The surface covered by this nanobody lies on ferrous iron transport protein A from Burkholderiales. It runs from a helix bearing aromatic and aliphatic side chains, across an exposed strand edge, to a sheet face bordered by arginines. None of the binders was made or tested, and all structures and binding effects are predictions.

Target sequence: MRPEVSVPVTLDDALLRQPLQVDGIDVTGAPPEWATWLSDIGFVPGERVMLLHRAAMGGDPLVARIGLSTFALRRAEAACIQVSVPAGA

Starting nanobody: QVQLQESGGGLVQPGGSLRLSCAASGRTLSRLSISWFRQAPGKEREFVAVARWGGFENFYADSVQGRFTVSRDDAKNTVYLQMNSLKPEDTAVYYCAILLGDEDDEVYEYWGQGTQVTVSS

Backbone model:
Amino acid sequence: MRPEVSVPVTLDDALLRQPLQVDGIDVTGAPPEWATWLSDIGFVPGERVMLLHRAAMGGDPLVARIGLSTFALRRAEAACIQVSVPAGA
Amino acid sequence: QVQLQESGGGLVQPGGSLRLSCAASGRTLSRLSISWFRQAPGKEREFVAVARWGGFENFYADSVQGRFTVSRDDAKNTVYLQMNSLKPEDTAVYYCAILLGDEDDEVYEYWGQGTQVTVSS
Repeated sequence: MRPEVSVPVTLDDALLRQPLQVDGIDVTGAPPEWATWLSDIGFVPGERVMLLHRAAMGGDPLVARIGLSTFALRRAEAACIQVSVPAGA
Repeated sequence: QVQLQESGGGLVQPGGSLRLSCAASGRTLSRLSISWFRQAPGKEREFVAVARWGGFENFYADSVQGRFTVSRDDAKNTVYLQMNSLKPEDTAVYYCAILLGDEDDEVYEYWGQGTQVTVSS
């Protein structure tokens, strides 16, 4: 049996228009209050997420769909959002 | 469908101020981030500012930081761009825009028609 490859990523490194789910928020190296703020927007484990836009030079902003909302993120904020491909998709 | 209409552009002297409006119809702007872009003749469209929701601070391109302020009035379904200390380099057509996703993961991009801002002595 071959092991399945799982590559954890953060939202700031996601492919555009790739359907993903939120695994959690890791604010190591970021302001700790961002964990509550991002969770309040809807970035909570199990929620659907997709990166819709990133700036041409790789800076701010990134725009993400989170659930049925859209939210503009700084790259540093998006780097806190852990994502993966939905398992039962 | 969603329609966006910018207004408030005009001719202003360097150092002057203008306030742009972006009125939306067909969908409420709540829980959507709304961006302002601008395009000068012969240049690519560039990001200016984004109005965020949920208590997050808005943010701006470096070239306008400290001079421009974006705000929203959800009751009027309108976003504003207050432009102060205007420079000739701010001359451009200004657009507001939104991105929407649907349940099928399709992405829709809506832009207004633009409003001209000219900064000239």

Residues are numbered sequentially along each chain, without an antibody numbering scheme. In the starting model, the binder's CDR1 paired backbone to backbone with target T70. CDR2 covered target W37, L38, I41 and F71 and extended to P61 and R74, while CDR3 lay across target L52, H53 and V63 and reached R48 and R65. Every mutation was in the binder, and each step was made from and compared with the current lead, initially the starting design.

## Step 1: R31S/F59W

Predicted binding after R31S/F59W was reduced. In CDR1, serine kept the backbone pairing with target T70 but lost the arginine's hydrogen bonds to target S69 and the I41 backbone. In CDR2, tryptophan still met target D60, P61 and R74 but no longer L73, while binder F56 picked up target W34. Either the lost polar reach or the bulkier ring could have been responsible, and the starting design remained the current lead.

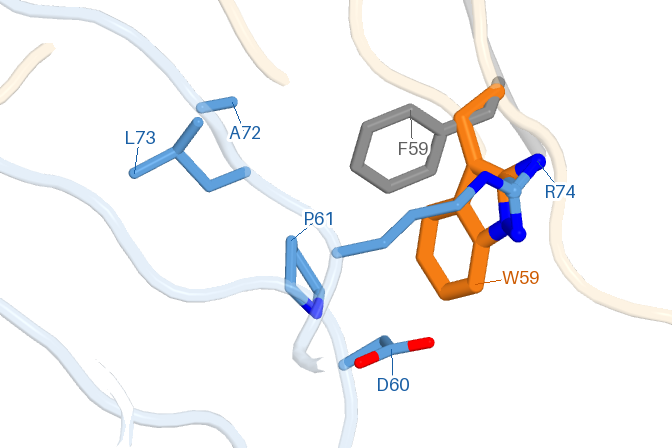
F59W beside target D60, P61, A72, L73 and R74, with the old side chain in gray, the new one in orange and target residues in blue. Only one of the repeated predictions is pictured each time, with dashes for its possible hydrogen bonds; the text goes by what most predictions agree on, which may be fewer bonds.

## Step 2: L99F

L99F was modeled next, and it appeared to enhance binding. This CDR3 position rested against target L52, H53 and V63 both before and after, and binder framework residue F37 gained contact with target H53. The broader aromatic side chain probably covered this largely nonpolar patch more fully. L99F was carried forward.

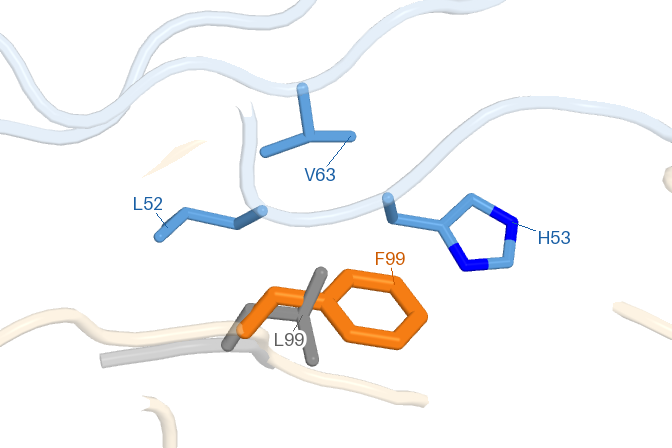
L99F with target L52, H53 and V63.

## Step 3: S33A/G55P

The computed effect of S33A/G55P on binding was favorable. In CDR1, alanine gave up the serine's hydrogen bond to the target A72 backbone, but stayed against F71 and A72 and added a backbone hydrogen bond to T70. In CDR2, where glycine had made no lasting contact, proline lay against target W37 and I41, and neighboring binder F56 reached target W34.

Proline offers a nonpolar ring and restricts a loop's flexibility, both of which might suit this helix face. The gain could not be assigned to either mutation alone, and both entered the current lead.

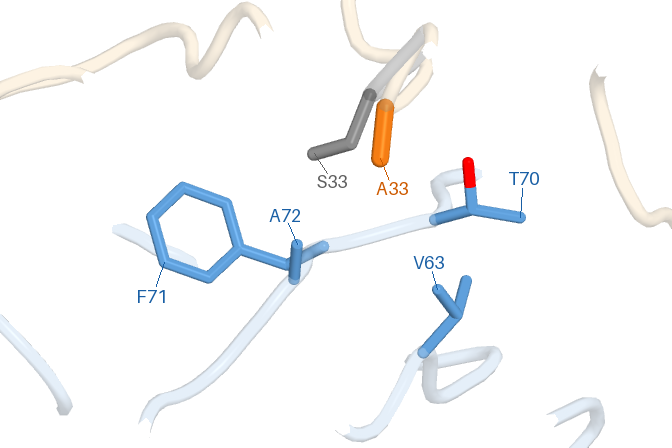
S33A with target V63, T70, F71 and A72.

## Step 4: P55L

P55L was predicted to leave binding essentially unchanged. Leucine held the contact with target W37 but lost the one with I41. Proline's rigidity therefore seemed dispensable, at least with another nonpolar side chain in its place. The current lead kept P55.

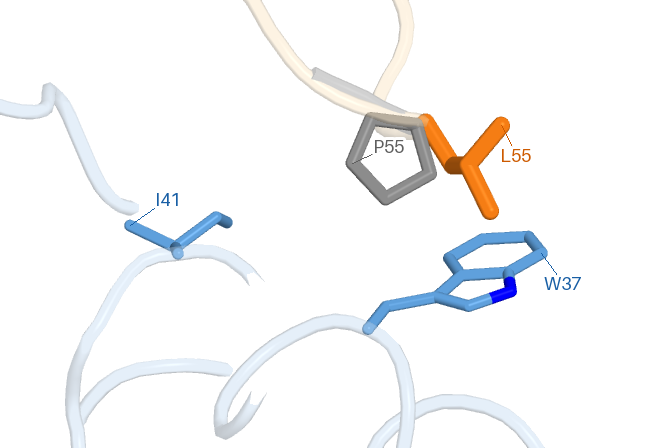
P55L with target W37 and I41.

## Step 5: D105N

D105N was a probable wash for modeled binding. The CDR3 aspartate had formed salt bridges with target R48 and R65. Neutral asparagine replaced them with a hydrogen bond to R65 and still touched target P19 and M50. Binder E106 meanwhile paired with target R17. Either that compensated or the original salt bridges were worth little, and D105 stayed.

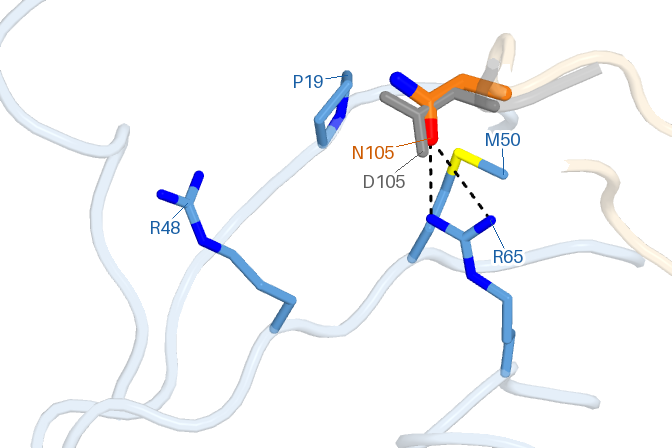
D105N with target P19, R48, M50 and R65.

## Step 6: L32S

There was reason to expect that L32S would make binding weaker. The CDR1 leucine had leaned on target T70, which serine only grazed. The surroundings shifted too: binder A33 traded contact with target A72 for T70, and binder R31 and F99 gained hydrogen bonds to target I41 and T70, respectively. Those bonds did not make up the loss, suggesting that leucine's bulk helped seat the loop along the strand. L32 was retained.

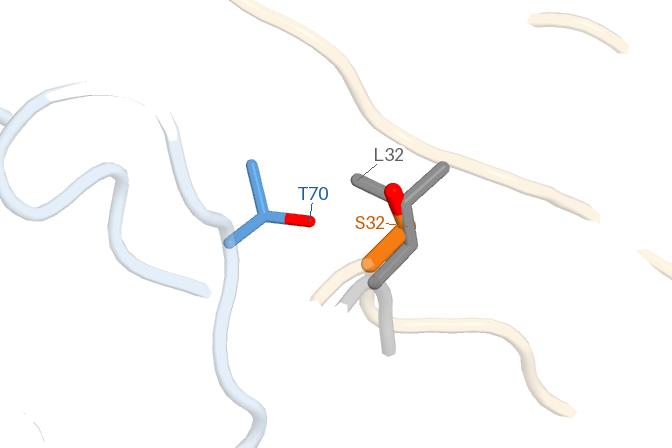
L32S with target T70.

## Step 7: R52V/F59L

After R52V/F59L, predicted binding was about the same. Valine at binder position 52 stayed against target F71 and A72. It lost the arginine's salt bridge to target E77 and hydrogen bond to the A72 backbone, but also removed a positive charge from beside target R74. Leucine at 59 exchanged target D60 for A72 while keeping P61, L73 and R74, and binder F47 gained target A55. Gains and losses may have canceled within or between the mutations. Neither was adopted.

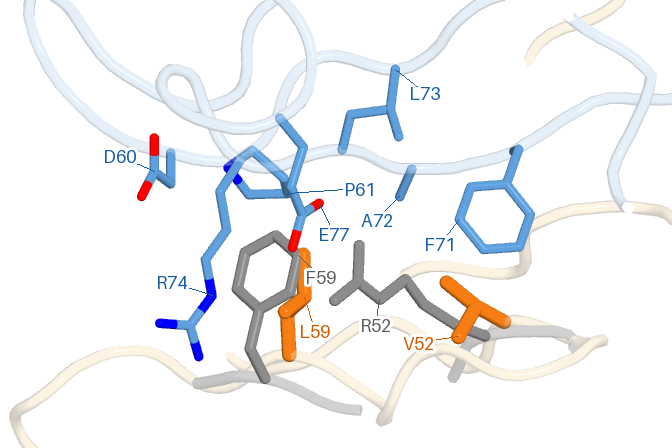
R52V/F59L with target D60, P61, F71, A72, L73, R74 and E77.

## Step 8: D105E

In the model, D105E appeared to leave binding unaffected. Glutamate kept the negative charge and the contacts with target P19 and M50, yet the longer side chain formed neither salt bridge to R48 or R65. Binder R31 also lost its hydrogen bond to target S69. The ion pairs again looked expendable, and the current lead was unchanged.

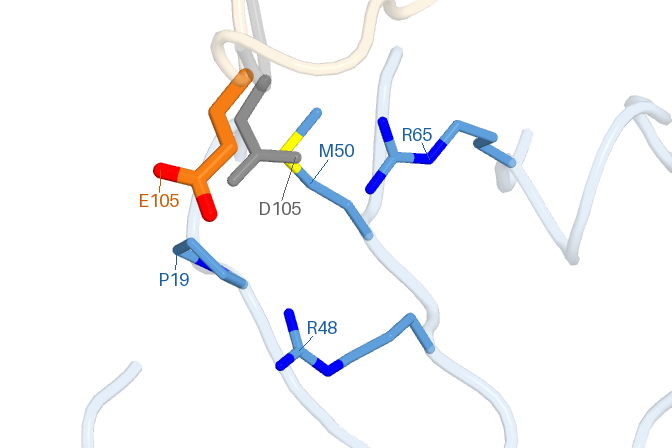
D105E with target P19, R48, M50 and R65.

## Step 9: D102S

The predicted effect of D102S on binding was neutral. This CDR3 residue hydrogen-bonded to target R65 through its own backbone, which serine did as well as aspartate. That would explain why the side chain's charge mattered so little. The current lead kept D102.

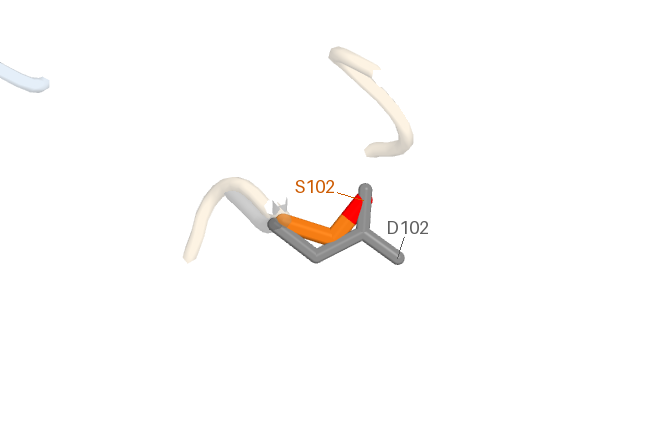
D102S, with no target residue close enough to be drawn.

## Step 10: R31H/F99S

R31H/F99S weakened computed binding. Histidine preserved the backbone pairing with target T70 but not the hydrogen bond to S69. Serine at 99 gave up target L52, H53 and V63, making only a backbone hydrogen bond to T70. Binder F37 came away from target H53 and binder L32 from target T70, while binder A33 shifted from target A72 to T70.

Uncovering the patch favored in step 2 was a plausible cause, although R31H may have contributed. Both mutations were dropped.

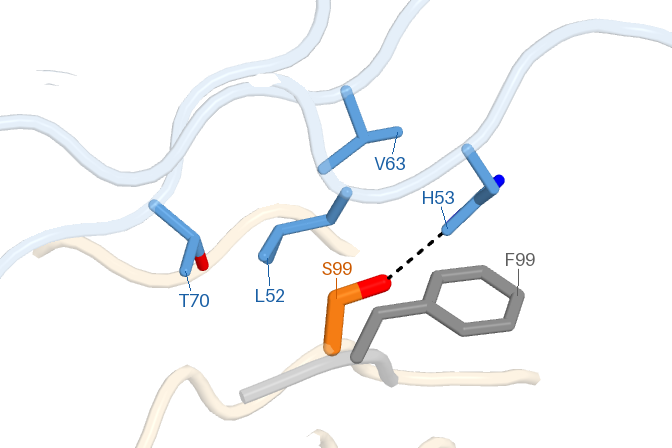
F99S with target L52, H53, V63 and T70.

## Step 11: F99L/E106D

For predicted binding, F99L/E106D was a probable impairment. Leucine still reached target L52, H53 and V63, but binder F37 lost target H53 and binder L32 lost target T70. CDR3 position 106 had no persistent contact as either glutamate or aspartate. E106D was not tested alone, but the result mirrored step 2 and suggested that phenylalanine at 99 also supported the contacts around it. The current lead stood.

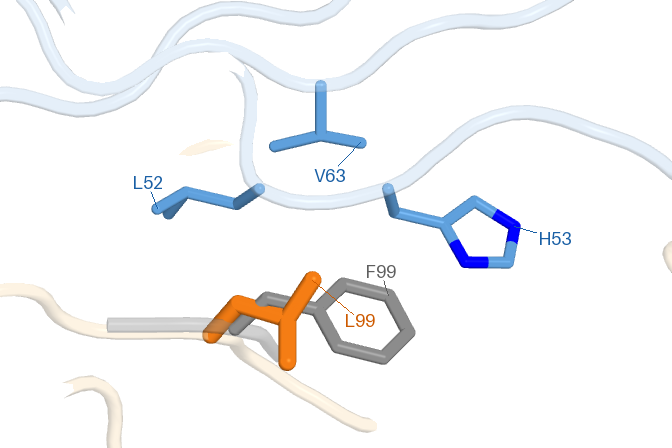
F99L with target L52, H53 and V63.

## Step 12: V107T

V107T could be expected to make binding neither stronger nor weaker. Threonine, close to valine in shape, kept the CDR3 contacts with target R17 and L52 and added M50. A hydroxyl was evidently tolerated here, but the extra contact brought no clear benefit, so V107 stayed.

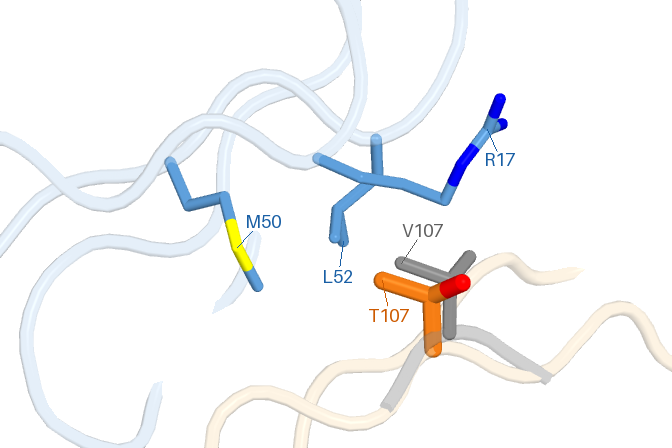
V107T with target R17, M50 and L52.

## Step 13: V50A

Modeled binding after V50A was largely unchanged. The CDR2 valine had sat against target A72, whereas alanine hardly reached it, and binder A33 gained contact with target T70. The valine's contact seemed to be a minor one, or easily offset. V50A was not carried forward.

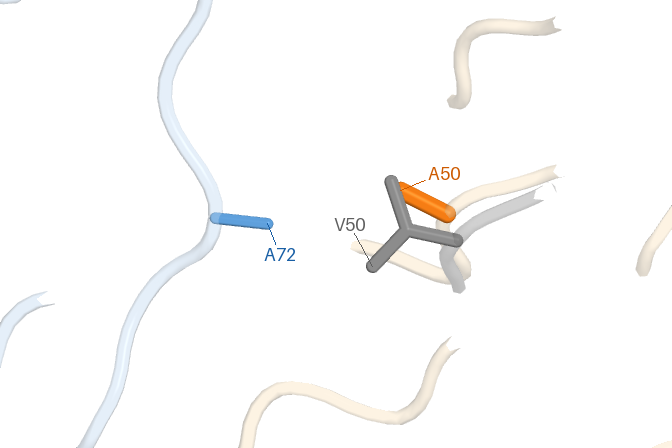
V50A with target A72.

## Step 14: A33Q/F56I

When A33Q/F56I was modeled, it appeared to impair binding severely. In CDR2, F56 had spanned target W34, W37, L38, I41, F71 and E77, of which isoleucine retained only W37, I41 and F71. Glutamine at 33 hydrogen-bonded to the target backbone at T70, F71 and A72, but the backbone-to-backbone pairing of binder residues 31 and 33 with T70 disappeared. Binder R31 also lost target S69 and binder L32 lost target T70, while binder F47 gained target D60.

The larger residue at 33 may have pushed CDR1 off the strand while the smaller one at 56 left the hydrophobic site underfilled. Their shares could not be separated, and neither was kept.

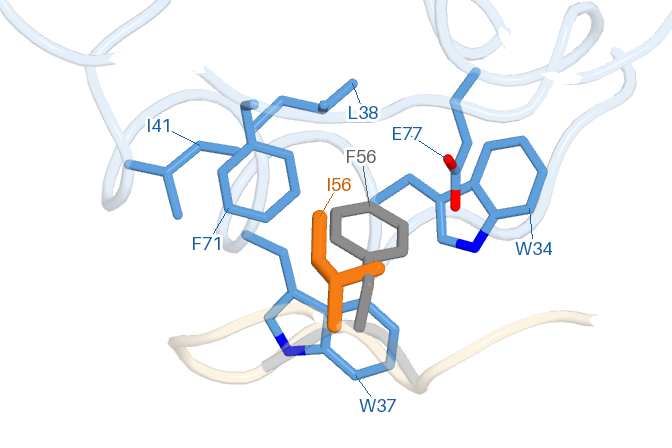
F56I with target W34, W37, L38, I41, F71 and E77.

## Step 15: D105Q

The effect of D105Q on computed binding was neutral. Glutamine stayed on target P19 and made a backbone hydrogen bond to R17, but gave up M50 and the salt bridges to R48 and R65. Binder D102 lost its bond to target R65, and binder E106 paired with target R17. This stretch of CDR3 seemed able to rearrange at little cost. D105 remained in the current lead.

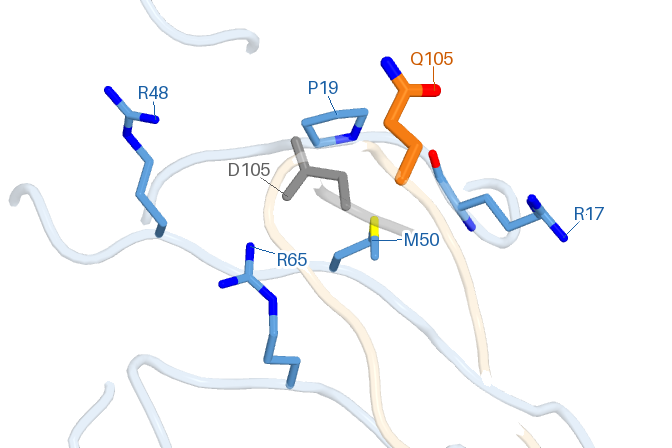
D105Q with target R17, P19, R48, M50 and R65.

## Step 16: D105V

D105V left predicted binding much as it was. Valine touched target P19 and M50 but could not pair with R48 or R65, and no new contact arose elsewhere to compensate. Exposed salt bridges often gain little over interactions with water, which may have been the case here. The mutation was not adopted.

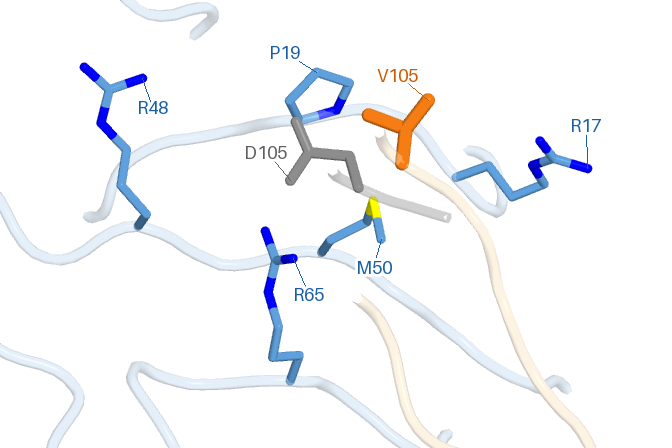
D105V with target R17, P19, R48, M50 and R65.

## Step 17: F59I

F59I was a probable improvement in modeled binding. Isoleucine kept target L73 and R74 but let go of D60 and P61, and binder E106 formed a salt bridge with target R17. The contacts did not readily explain the gain, since that salt bridge had also appeared in neutral steps.

A compact, branched side chain may fit better beside these target loops. That would be compatible with the tryptophan and leucine results, though both came with a second mutation. F59I joined the current lead.

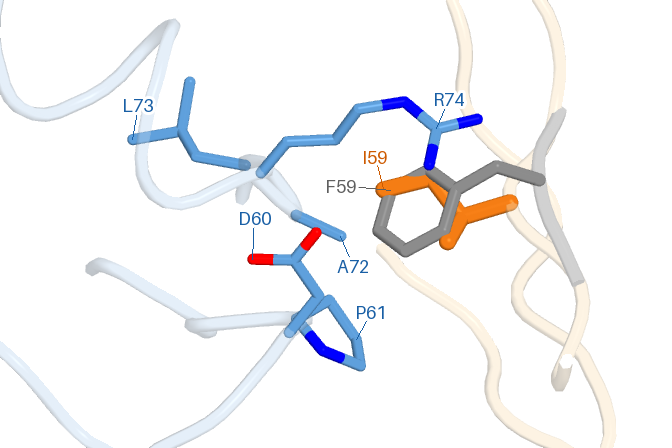
F59I with target D60, P61, A72, L73 and R74.

## Step 18: F56W/E106Q

The expectation for F56W/E106Q was binding of similar strength. Tryptophan covered the same target residues as phenylalanine: W34, W37, L38, I41, F71 and E77. Glutamine at 106 lost the salt bridge to target R17, binder P55 lost target I41, and binder F47 gained target A55. The site appeared to accommodate a larger aromatic ring, though a small benefit could have been masked by E106Q. The current lead was retained.

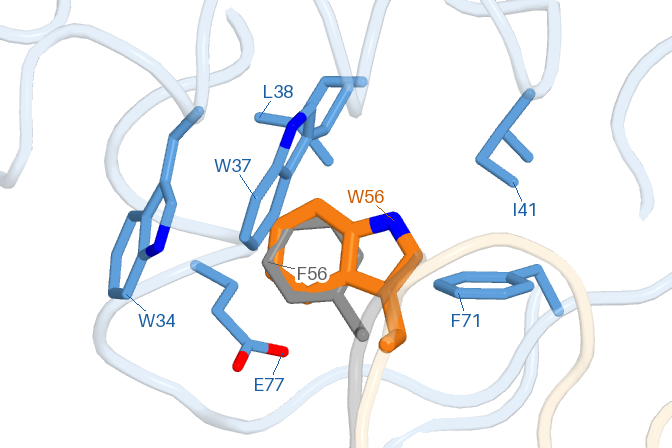
F56W with target W34, W37, L38, I41, F71 and E77.

## Step 19: D105G

Predicted binding after D105G was about unchanged. Glycine only brushed target R17, P19 and M50, the salt bridges to R48 and R65 vanished, and binder D102 lost its hydrogen bond to target R65. That even removing the side chain was tolerated suggested that position 105 contributed little. The current lead kept D105.

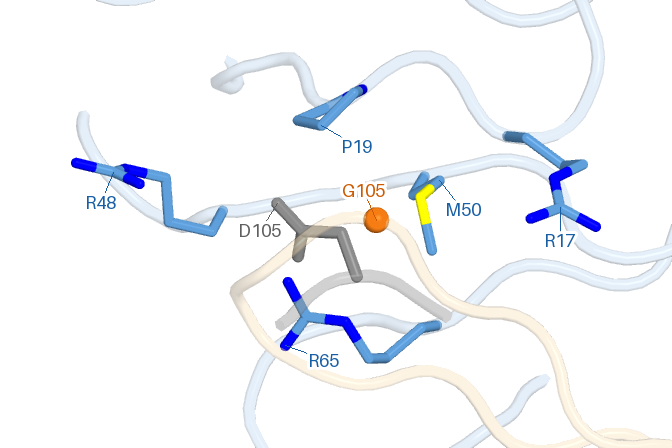
D105G with target R17, P19, R48, M50 and R65.

## The final design

The best design came from step 17 and carried S33A/G55P/F59I/L99F. It was predicted to bind far better than the starting nanobody, and its interface was modeled with confidence.

Final nanobody: QVQLQESGGGLVQPGGSLRLSCAASGRTLSRLAISWFRQAPGKEREFVAVARWGPFENIYADSVQGRFTVSRDDAKNTVYLQMNSLKPEDTAVYYCAIFLGDEDDEVYEYWGQGTQVTVSS

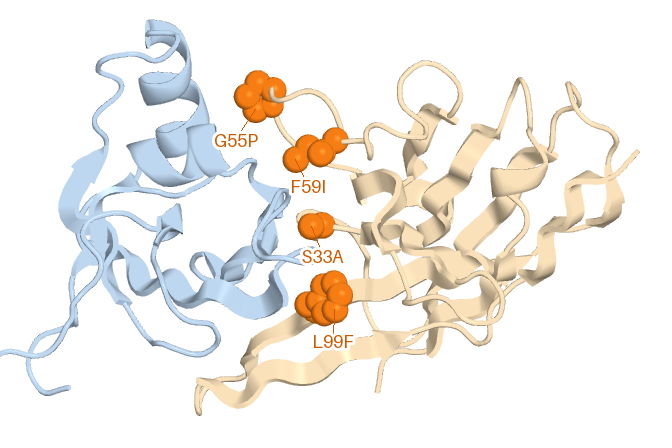
The whole final complex, with the target in pale blue, the binder in pale orange and the side chains that differ from the start as orange spheres.

## What this target wants from a binder

The predictions favored backbone pairing along the target strand at T70, flanked by nonpolar contacts. The pairing came from binder residues 31 and 33, supported by leucine at 32 and accompanied by a small side chain at 33. Arginine at 31 reached target S69, and both designs that replaced it fared worse, though each carried another mutation.

On one flank, target L52, H53 and V63 favored phenylalanine over leucine at binder position 99. On the other, target W34, W37, L38, I41 and F71 were well covered by a large aromatic at binder 56, with proline or leucine at 55 and the never-mutated binder W53 alongside. Near target L73 and R74, isoleucine at binder 59 was preferred to phenylalanine.

The models argued against small polar residues at binder 32 and, less directly, at 99, and above all against combining a long side chain at 33 with a smaller, nonaromatic one at 56. Binder positions 50, 102, 105 and 107 tolerated the substitutions tried. Salt bridges to target R48 and R65 earned little predicted benefit, so the strand pairing and the fit of the nonpolar side chains deserve priority.